# A minibinder against Fimbria A protein

The surface of Fimbria A protein that this binder covers is a patch of β-strands flanked by loops. The binder, a helical protein of 94 residues, lays its long first helix across it.

Target sequence: MKISKIASAVVLTMGVASFAAQADQGSGKVTFWGSIIDAPCSIKNGYGDQRIELGQISNTLLDNGGISTPRPFNIELENCSFEKDASGNPLYNTVTVTFAGGNVPNDMSMLAITGQAAGAGVRIQDTSGQPVTLLVPTSGRILGIGDNSLKFAAYLEKIASVTNVTPGDFEAVTNFTLAYQ

Starting binder: GFPPFKKRQILETLEMLFIALDYLENHVEEQVASFEEYKKAIKALLKDVRELLKEAKEKGDPDYEELLKKFKEVEKFFEKLKKLFKKKEKKLEQ

Predicted starting complex, target first:
């Protein structure tokens, strides 16, 4: 009994050192997660929550009526498939995008910014170069089977009523919703 | 039956509208001039949701009453905001 207790303590001490070395050598958790949805398309991983760097933009450029370089962002749709009607035409294969967020006063096509910068806002344009209006669905895009890319670009512009922008860091947030028709 | 993705489309649109209405409620003074454009956009989205709800009812979706309740809450909030902005517009005209 006493020898077994001492031997167990020694084994546990050596085992603890080995386990401690194992723990010190690293262990971790990998979590796999997602959702199963019923929709014509899936939004590709990472394209439902994006951060787009507009870069450093000269206040002089903005003050003189210029815009920042438009930066592309896409909503990537994957594995699109569509039911067919009695005539063989695809159903629900047209998508619109609606953007939402806080707007610059008197301009529902310009997202308000937050941060130290002021006097400017963010515009979103579609592939035709037309500005998106918040809460107004985009023109319908006909989708193909498989992967589809909804292409947009964003840029910074001075608010019309402002003479000079205030330099500093900024962020603008928009949420989007897809509607299939 | 009523496709589950259309049910999600109703819910996501109503959530977006609720957030927009909440934003407007907290920014009445600065958004007075924009409110007519907001009103047009919100009415159009509510019309779209109403059409989806009509389809859900016709197809007997078991969640129809819950969806309708959420829709009515957003409509009530919108009516509240219309009154709030009308009152603020009169104040600014003075």
């Amino acid at each position: 009994m006493k020898i077994s207790k001492i031997a167990s303590a020694v084994v546990l001490t050596m085992g603890v050192a080995s386990f401690a070395a194992q723990a010190d050598q690293g262990s971790g958790k990998v979590t796999f997660w997602g959702s199963i949805i019923d929709a014509p398309c899936s939004i590709k991983n990472g394209y439902g929550d994006q951060r787009i760097e507009l870069g450093q933009i000269s206040n002089t450029l903005l003050d003189n009526g210029g815009i920042s370089t438009p930066r592309p962002f896409n909503i990537e749709l994957e594995n699109c498939s569509f039911e067919k009607d009695a005539s063989g035409n695809p159903l629900y294969n047209t998508v619109t995008v609606t953007f939402a967020g806080g707007n610059v006063p008197n301009d529902m096509s310009m997202l308000a910014i937050t941060g130290q910068a002021a006097g400017a806002g963010v515009r979103i344009q579609d592939t035709s170069g037309q500005p998106v209006t918040l809460l107004v669905p985009t023109s319908g895009r006909i989708l193909g089977i498989g992967d589809n890319s909804l292409k947009f670009a964003a840029y910074l512009e001075k608010i019309a009523s402002v003479t000079n922008v205030t330099p500093g860091d900024f962020e603008a947030v928009t949420n989007f919703t897809l509607a299939y028709q | 039956g009523f496709p589950p993705f259309k049910k999600r489309q109703i819910l996501e649109t109503l959530e977006m509208l609720f957030i927009a209405l909440d934003y407007l409620e907290n920014h009445v003074e600065e958004q007075v001039a924009s409110f007519e454009e907001y009103k047009k956009a919100i009415k159009a989205l509510l019309k779209d949701v109403r059409e989806l709800l009509k389809e859900a009812k016709e197809k007997g979706d078991p969640d129809y009453e819950e969806l309708l309740k959420k829709f009515k809450e957003v409509e009530k909030f919108f009516e509240k905001l219309k009154k709030l902005f009308k009152k603020k517009e009169k104040k600014l005209e003075q």

None of these designs has been made or assayed; structures and outcomes alike are computed. Each round mutates the parent sequence, the best binder so far, and is judged against it.

## Round 1: Q9F + A33Q

Binder Q9 rests on target A179 and hydrogen-bonds to the Y180 backbone, while binder A33 grazes target N106. The predicted verdict on binding: much worsened. No reliable complex emerges. Phenylalanine cannot make glutamine's side-chain hydrogen bond, but either mutation could be responsible.

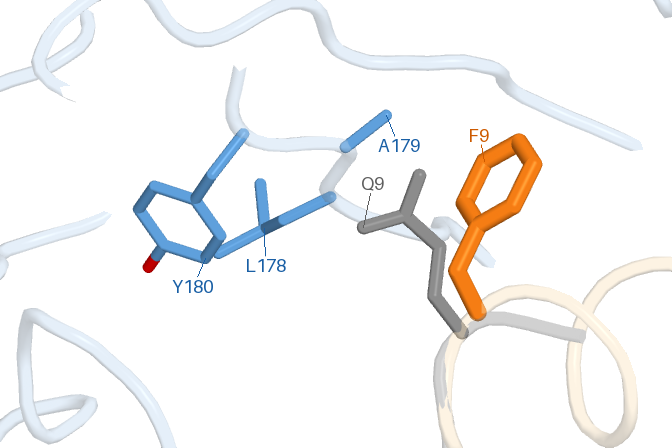
Q9F beside target L178, A179 and Y180, with the old side chain gray, the new one orange and target residues blue. Each close-up shows one of several predicted models, with close polar atoms joined by dashes; the text counts only contacts that most of the models share.

## Round 2: S34G + L45Y

Binder S34 hydrogen-bonds to the backbone of target N106, and binder L45 lies against target L135 and P137. The model expects binding to fall steeply and cannot place the binder with confidence. Glycine may loosen the helix, or tyrosine may crowd a site that fits leucine.

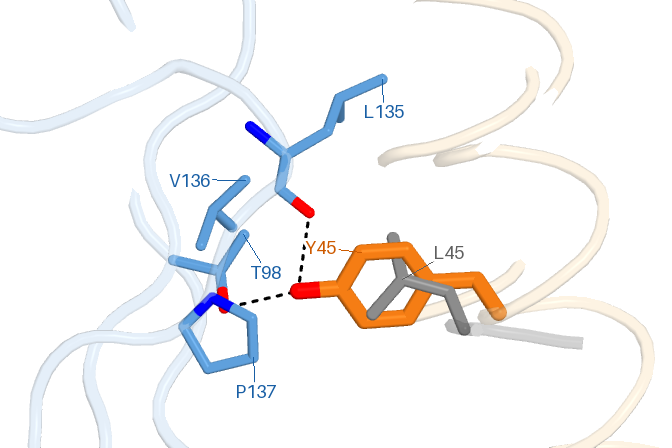
L45Y near target T98, L135, V136 and P137.

## Round 3: F5I + Y38F

Binder F5 meets target A39, P40, Y92 and Y180 and shares a backbone hydrogen bond with D38. Binder Y38 hydrogen-bonds to target N103 and touches M108 and L135. Per the model, the pair probably leaves affinity about the same, so the parent stays. Both hydrogen bonds and the A39 contact disappear, but most nonpolar contacts survive, which may be enough.

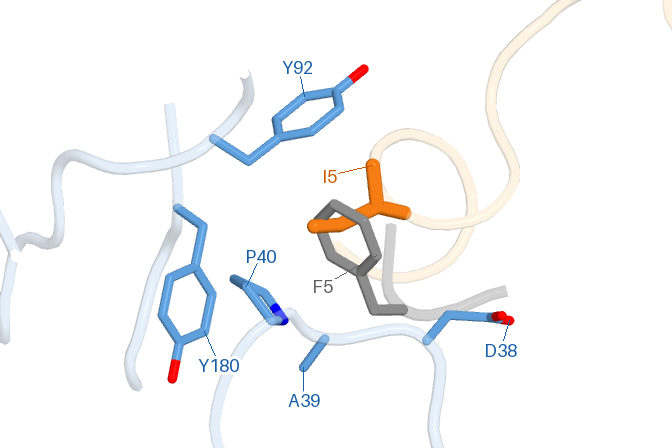
F5I among target D38, A39, P40, Y92 and Y180.

## Round 4: R8F

Binder R8 donates a hydrogen bond to the backbone of target D38. With R8F, predicted binding appears diminished. The ring finds no lasting partner, so a polar link is apparently given up for nothing.

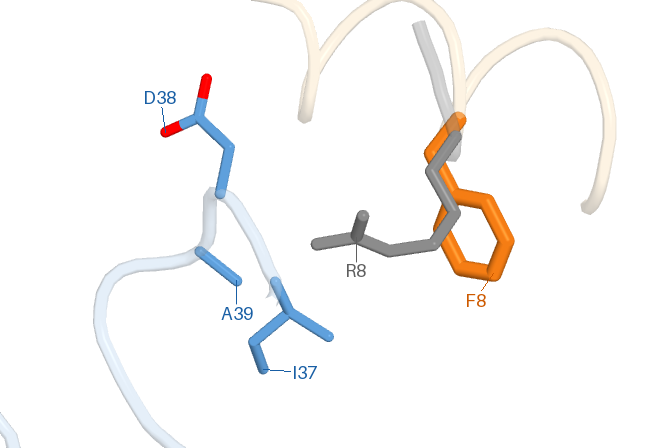
R8F beside target I37, D38 and A39.

## Round 5: Q9L + S34A

Binder Q9 and S34 hydrogen-bond to the target backbone at Y180 and N106, respectively. As I read the prediction, this pair is a large loss for binding. A34 still engages N106, through its own backbone, whereas L9 keeps A179 but loses the Y180 bond. Binder F5 also slips off target A39 and P40. Suspicion falls on position 9, though neither mutation is tested alone.

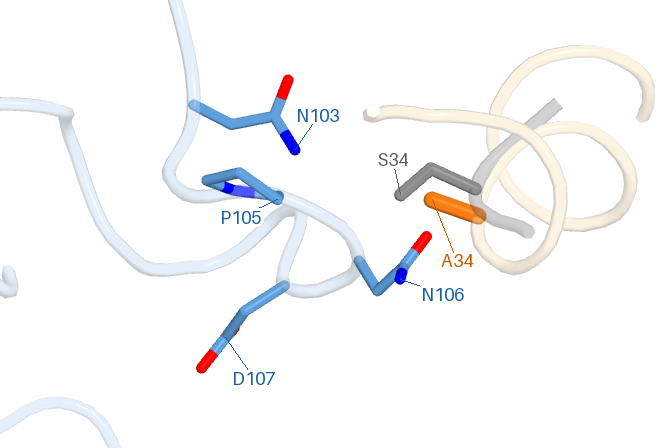
S34A near target N103, P105, N106 and D107.

## Round 6: P3Y + S34V

Binder P3, in the loop before the first helix, only brushes target Y92; binder S34 bonds to the target's N106 backbone. This variant is predicted to be a stronger binder and becomes the parent sequence. Y3 lies against target Y92 and hydrogen-bonds to E83, V34 leans on N106, and binder K6 gains a hydrogen bond to Y92. Both larger side chains plausibly add buried surface, and the credit cannot be divided.

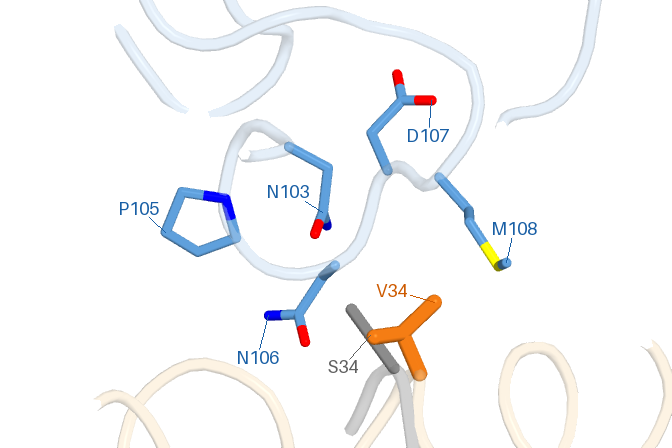
S34V near target N103, P105, N106, D107 and M108.

## Round 7: E55D

Binder E55 has only a glancing contact with target Y92. The computed verdict on binding: steady, and the parent stands. The shorter aspartate keeps the charge and makes no stable contact, suggesting that this touch matters little.

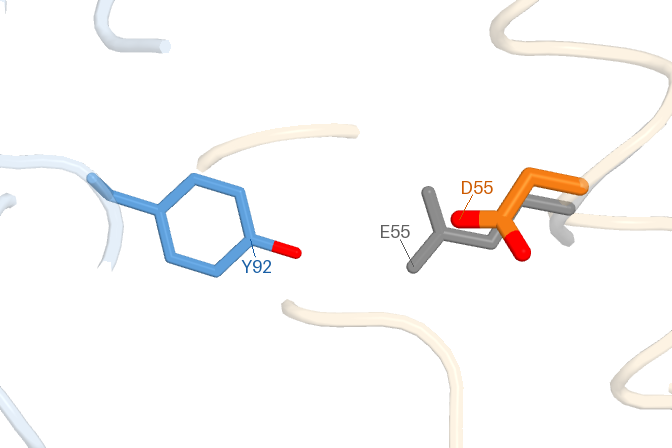
E55D near target Y92.

## Round 8: F5H

In the current parent, binder F5 sits against target A39, P40 and Y92. The model expects binding to drop sharply. H5 retains P40 and Y92 and forms a backbone hydrogen bond with D38, but loses A39. Isoleucine also lost A39 in a tolerated variant, so histidine's polarity is the likelier problem.

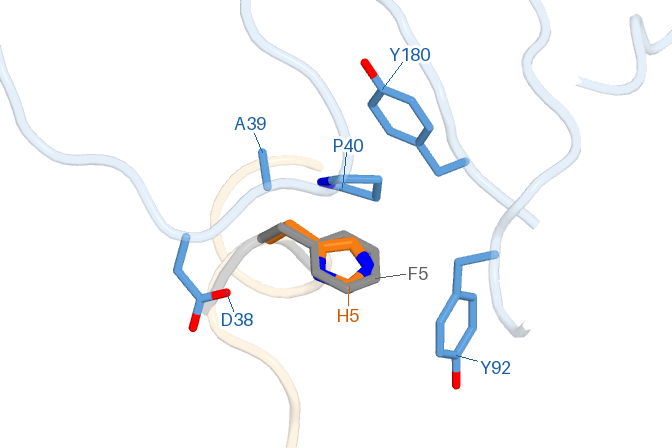
F5H among target D38, A39, P40, Y92 and Y180.

## Round 9: P4N

Binder P4, at the start of the helix, touches target D38. Per the model, P4N probably boosts affinity, and it is carried forward. The N4 backbone hydrogen-bonds to D38, while binder Y3 gains contact with D38 and binder E12 with target T177. Proline has no backbone NH, so replacing it probably supplies a donor for the target's aspartate.

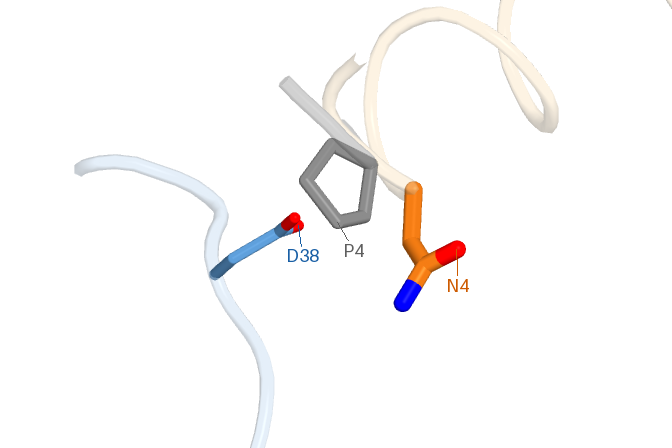
P4N beside target D38.

## Round 10: A20F

Binder A20 nestles against target L135. With A20F, modelled binding appears greatly diminished. The ring still touches L135, but binder Y38 loses that contact, and binder Q31 and A33 lose hydrogen bonds to target N103 and N106. The extra bulk seems to wedge the surfaces apart.

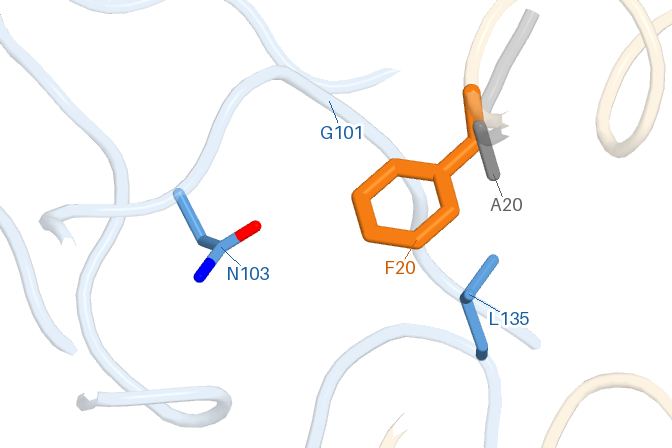
A20F near target G101, N103 and L135.

## Round 11: F5R + E37I

Binder F5 now contacts target D38, A39, P40, Y92 and Y180, and binder E37 rests on target M108. I read the prediction as a heavy loss for binding. No dependable docking arrangement is found. A charge in the largely nonpolar site of F5 is a plausible cause, though E37I may contribute.

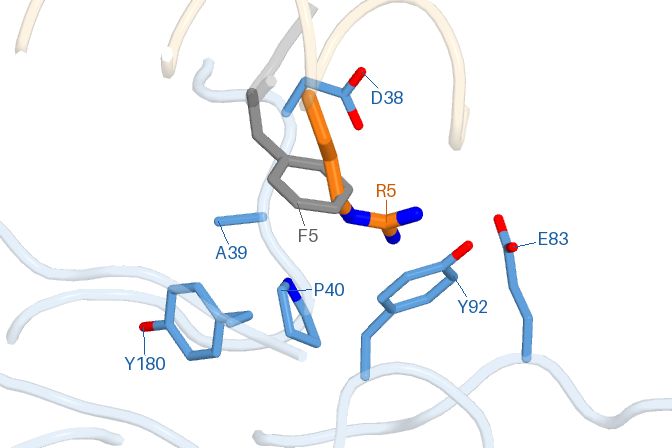
F5R among target D38, A39, P40, E83, Y92 and Y180.

## Round 12: Q31M + E37Y

Binder Q31 hydrogen-bonds to target N103 and the N106 backbone; binder E37 touches target M108. The variant is predicted to be a far weaker binder. Y37 adds contacts with target T133 and V136, but M31 merely rests on target P105, and binder E30 and A33 lose their backbone bonds to N106. The new packing apparently cannot replace this polar network.

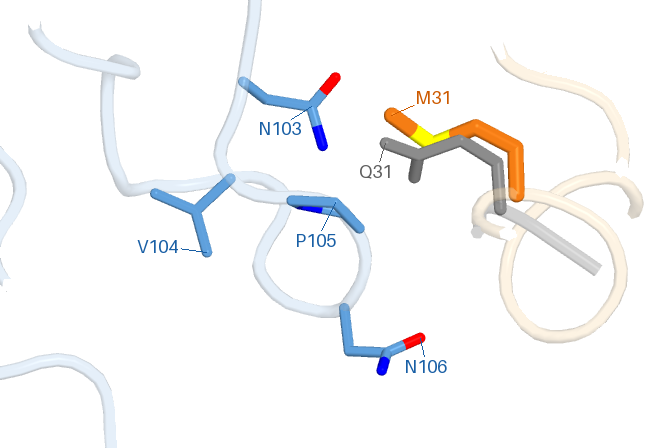
Q31M beside target N103, V104, P105 and N106.

## Round 13: Q31F

Here binder Q31, with its bonds to target N103 and N106, changes alone. The predicted verdict on binding: severely worsened. F31 spreads over target N103, V104 and P105 without hydrogen bonding, and binder E30 and A33 again lose their bonds to N106. The glutamine amide probably holds this loop in register for its neighbors.

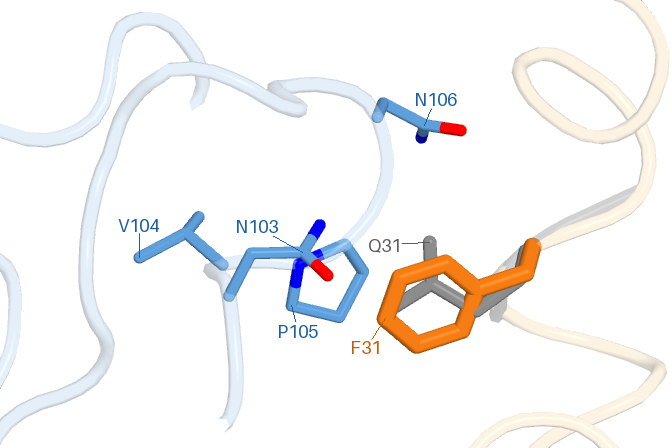
Q31F beside target N103, V104, P105 and N106.

## Round 14: E30I + Q31N

Binder E30 touches target P105 and bonds through its backbone to N106, next to Q31 and its bonds to the same loop. The model expects binding to fall a long way. I30 scarcely reaches N106, and N31 keeps a backbone bond there but loses N103. Asparagine may be too short to bridge the loop, although E30I clouds the comparison.

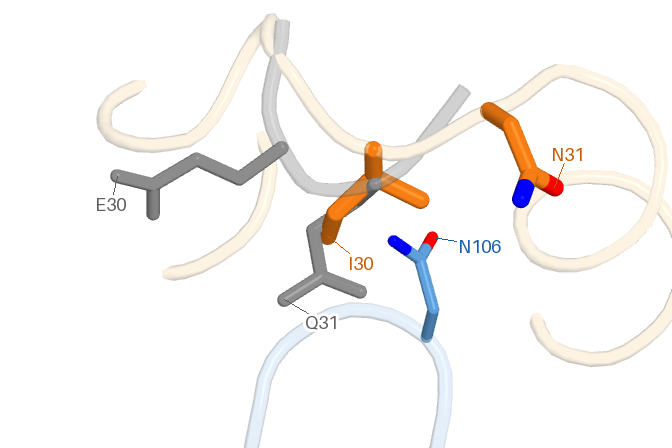
Q31N and E30I near target N106, with the old binder laid onto the new pose.

## Round 15: E12N + Q31M

Binder E12 lies against target T177, and binder Q31 links target N103 and N106. Per the model, the pair probably lowers affinity. N12 keeps T177, while M31 again settles on P105 and binder E30 and A33 lose their N106 bonds. The decline is milder than in round 12, so the accompanying mutation seems to matter too.

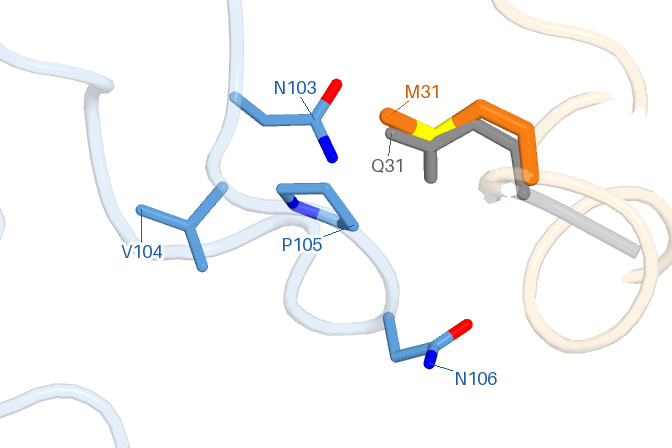
Q31M next to target N103, V104, P105 and N106.

## Round 16: M16R + I42W

Binder M16 covers target T98, A100 and L135, and binder I42 skims L135. With both mutations, predicted binding appears drastically diminished. The model finds no trustworthy complex. Arginine brings charge to an uncharged patch and tryptophan adds bulk; either could disrupt the fit.

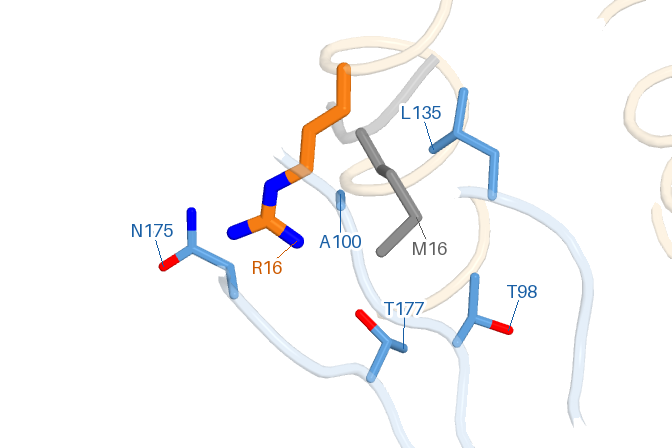
M16R near target T98, A100, L135, N175 and T177.

## Round 17: V28H + L84K

Neither binder V28, in the first helix, nor L84, in the second, holds a contact with the target. To my eye, the prediction makes this a non-event for binding, and the parent is retained. The replacements also stay clear of the target, which likely explains the indifference.

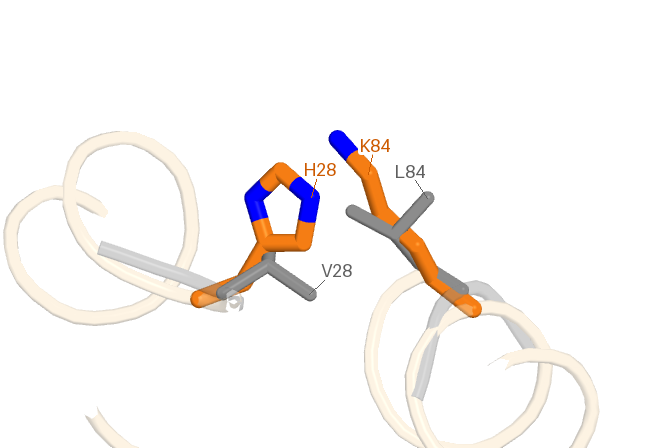
V28H and L84K, with no target residue close enough to draw.

## Round 18: M16G

Binder M16, lying over target T98, A100 and L135, now changes alone. The variant is predicted to bind more strongly and becomes the parent sequence. G16 hardly touches A100 and L135, but binder L17 now reaches target L135, I19 reaches target G101, and Q31 gains a hydrogen bond to the target's N103 backbone. Although glycine usually destabilizes helices, removing the side chain may let this one settle closer.

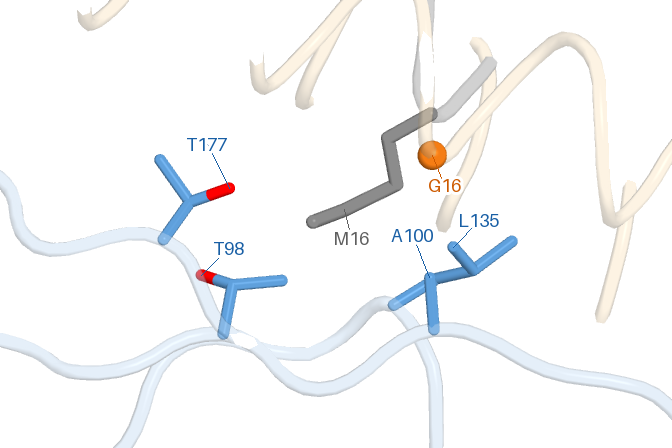
M16G near target T98, A100, L135 and T177.

## What the target wants

The best design carries P3Y + P4N + M16G + S34V and is predicted to bind far better than the start, with a confidently modelled interface.

Final binder: GFYNFKKRQILETLEGLFIALDYLENHVEEQVAVFEEYKKAIKALLKDVRELLKEAKEKGDPDYEELLKKFKEVEKFFEKLKKLFKKKEKKLEQ

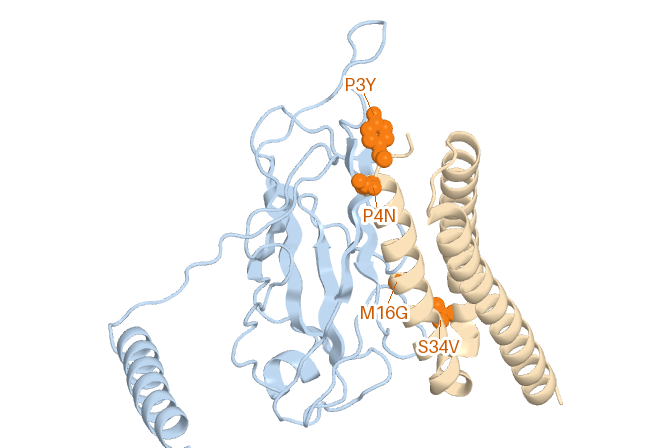
The final complex, with the target pale blue, the binder pale orange and the side chains that differ from the start as orange spheres.

Around target D38, P40, E83 and Y92, the predictions favor a nonpolar side chain at binder position 5 and a free backbone NH at 4. Tyrosine at 3 fits here as well, though it was introduced only together with valine at 34. Arginine at 8 and glutamine at 9 look worth keeping, although the final model shows neither of their original hydrogen bonds and Q9 was never changed alone.

Along the target strands and L135, the predictions favor glycine at binder position 16 and alanine at 20, with binder L17, Y38, A41 and L45 surrounding that target leucine. At the target loop from N103 to M108, they favor glutamine at binder position 31, supported by backbone bonds from E30, A33 and V34.

The changes to avoid, on these predictions, are polar or charged residues at binder position 5, bulk at 20, and trading the hydrogen bonds of Q31 for hydrophobic contact.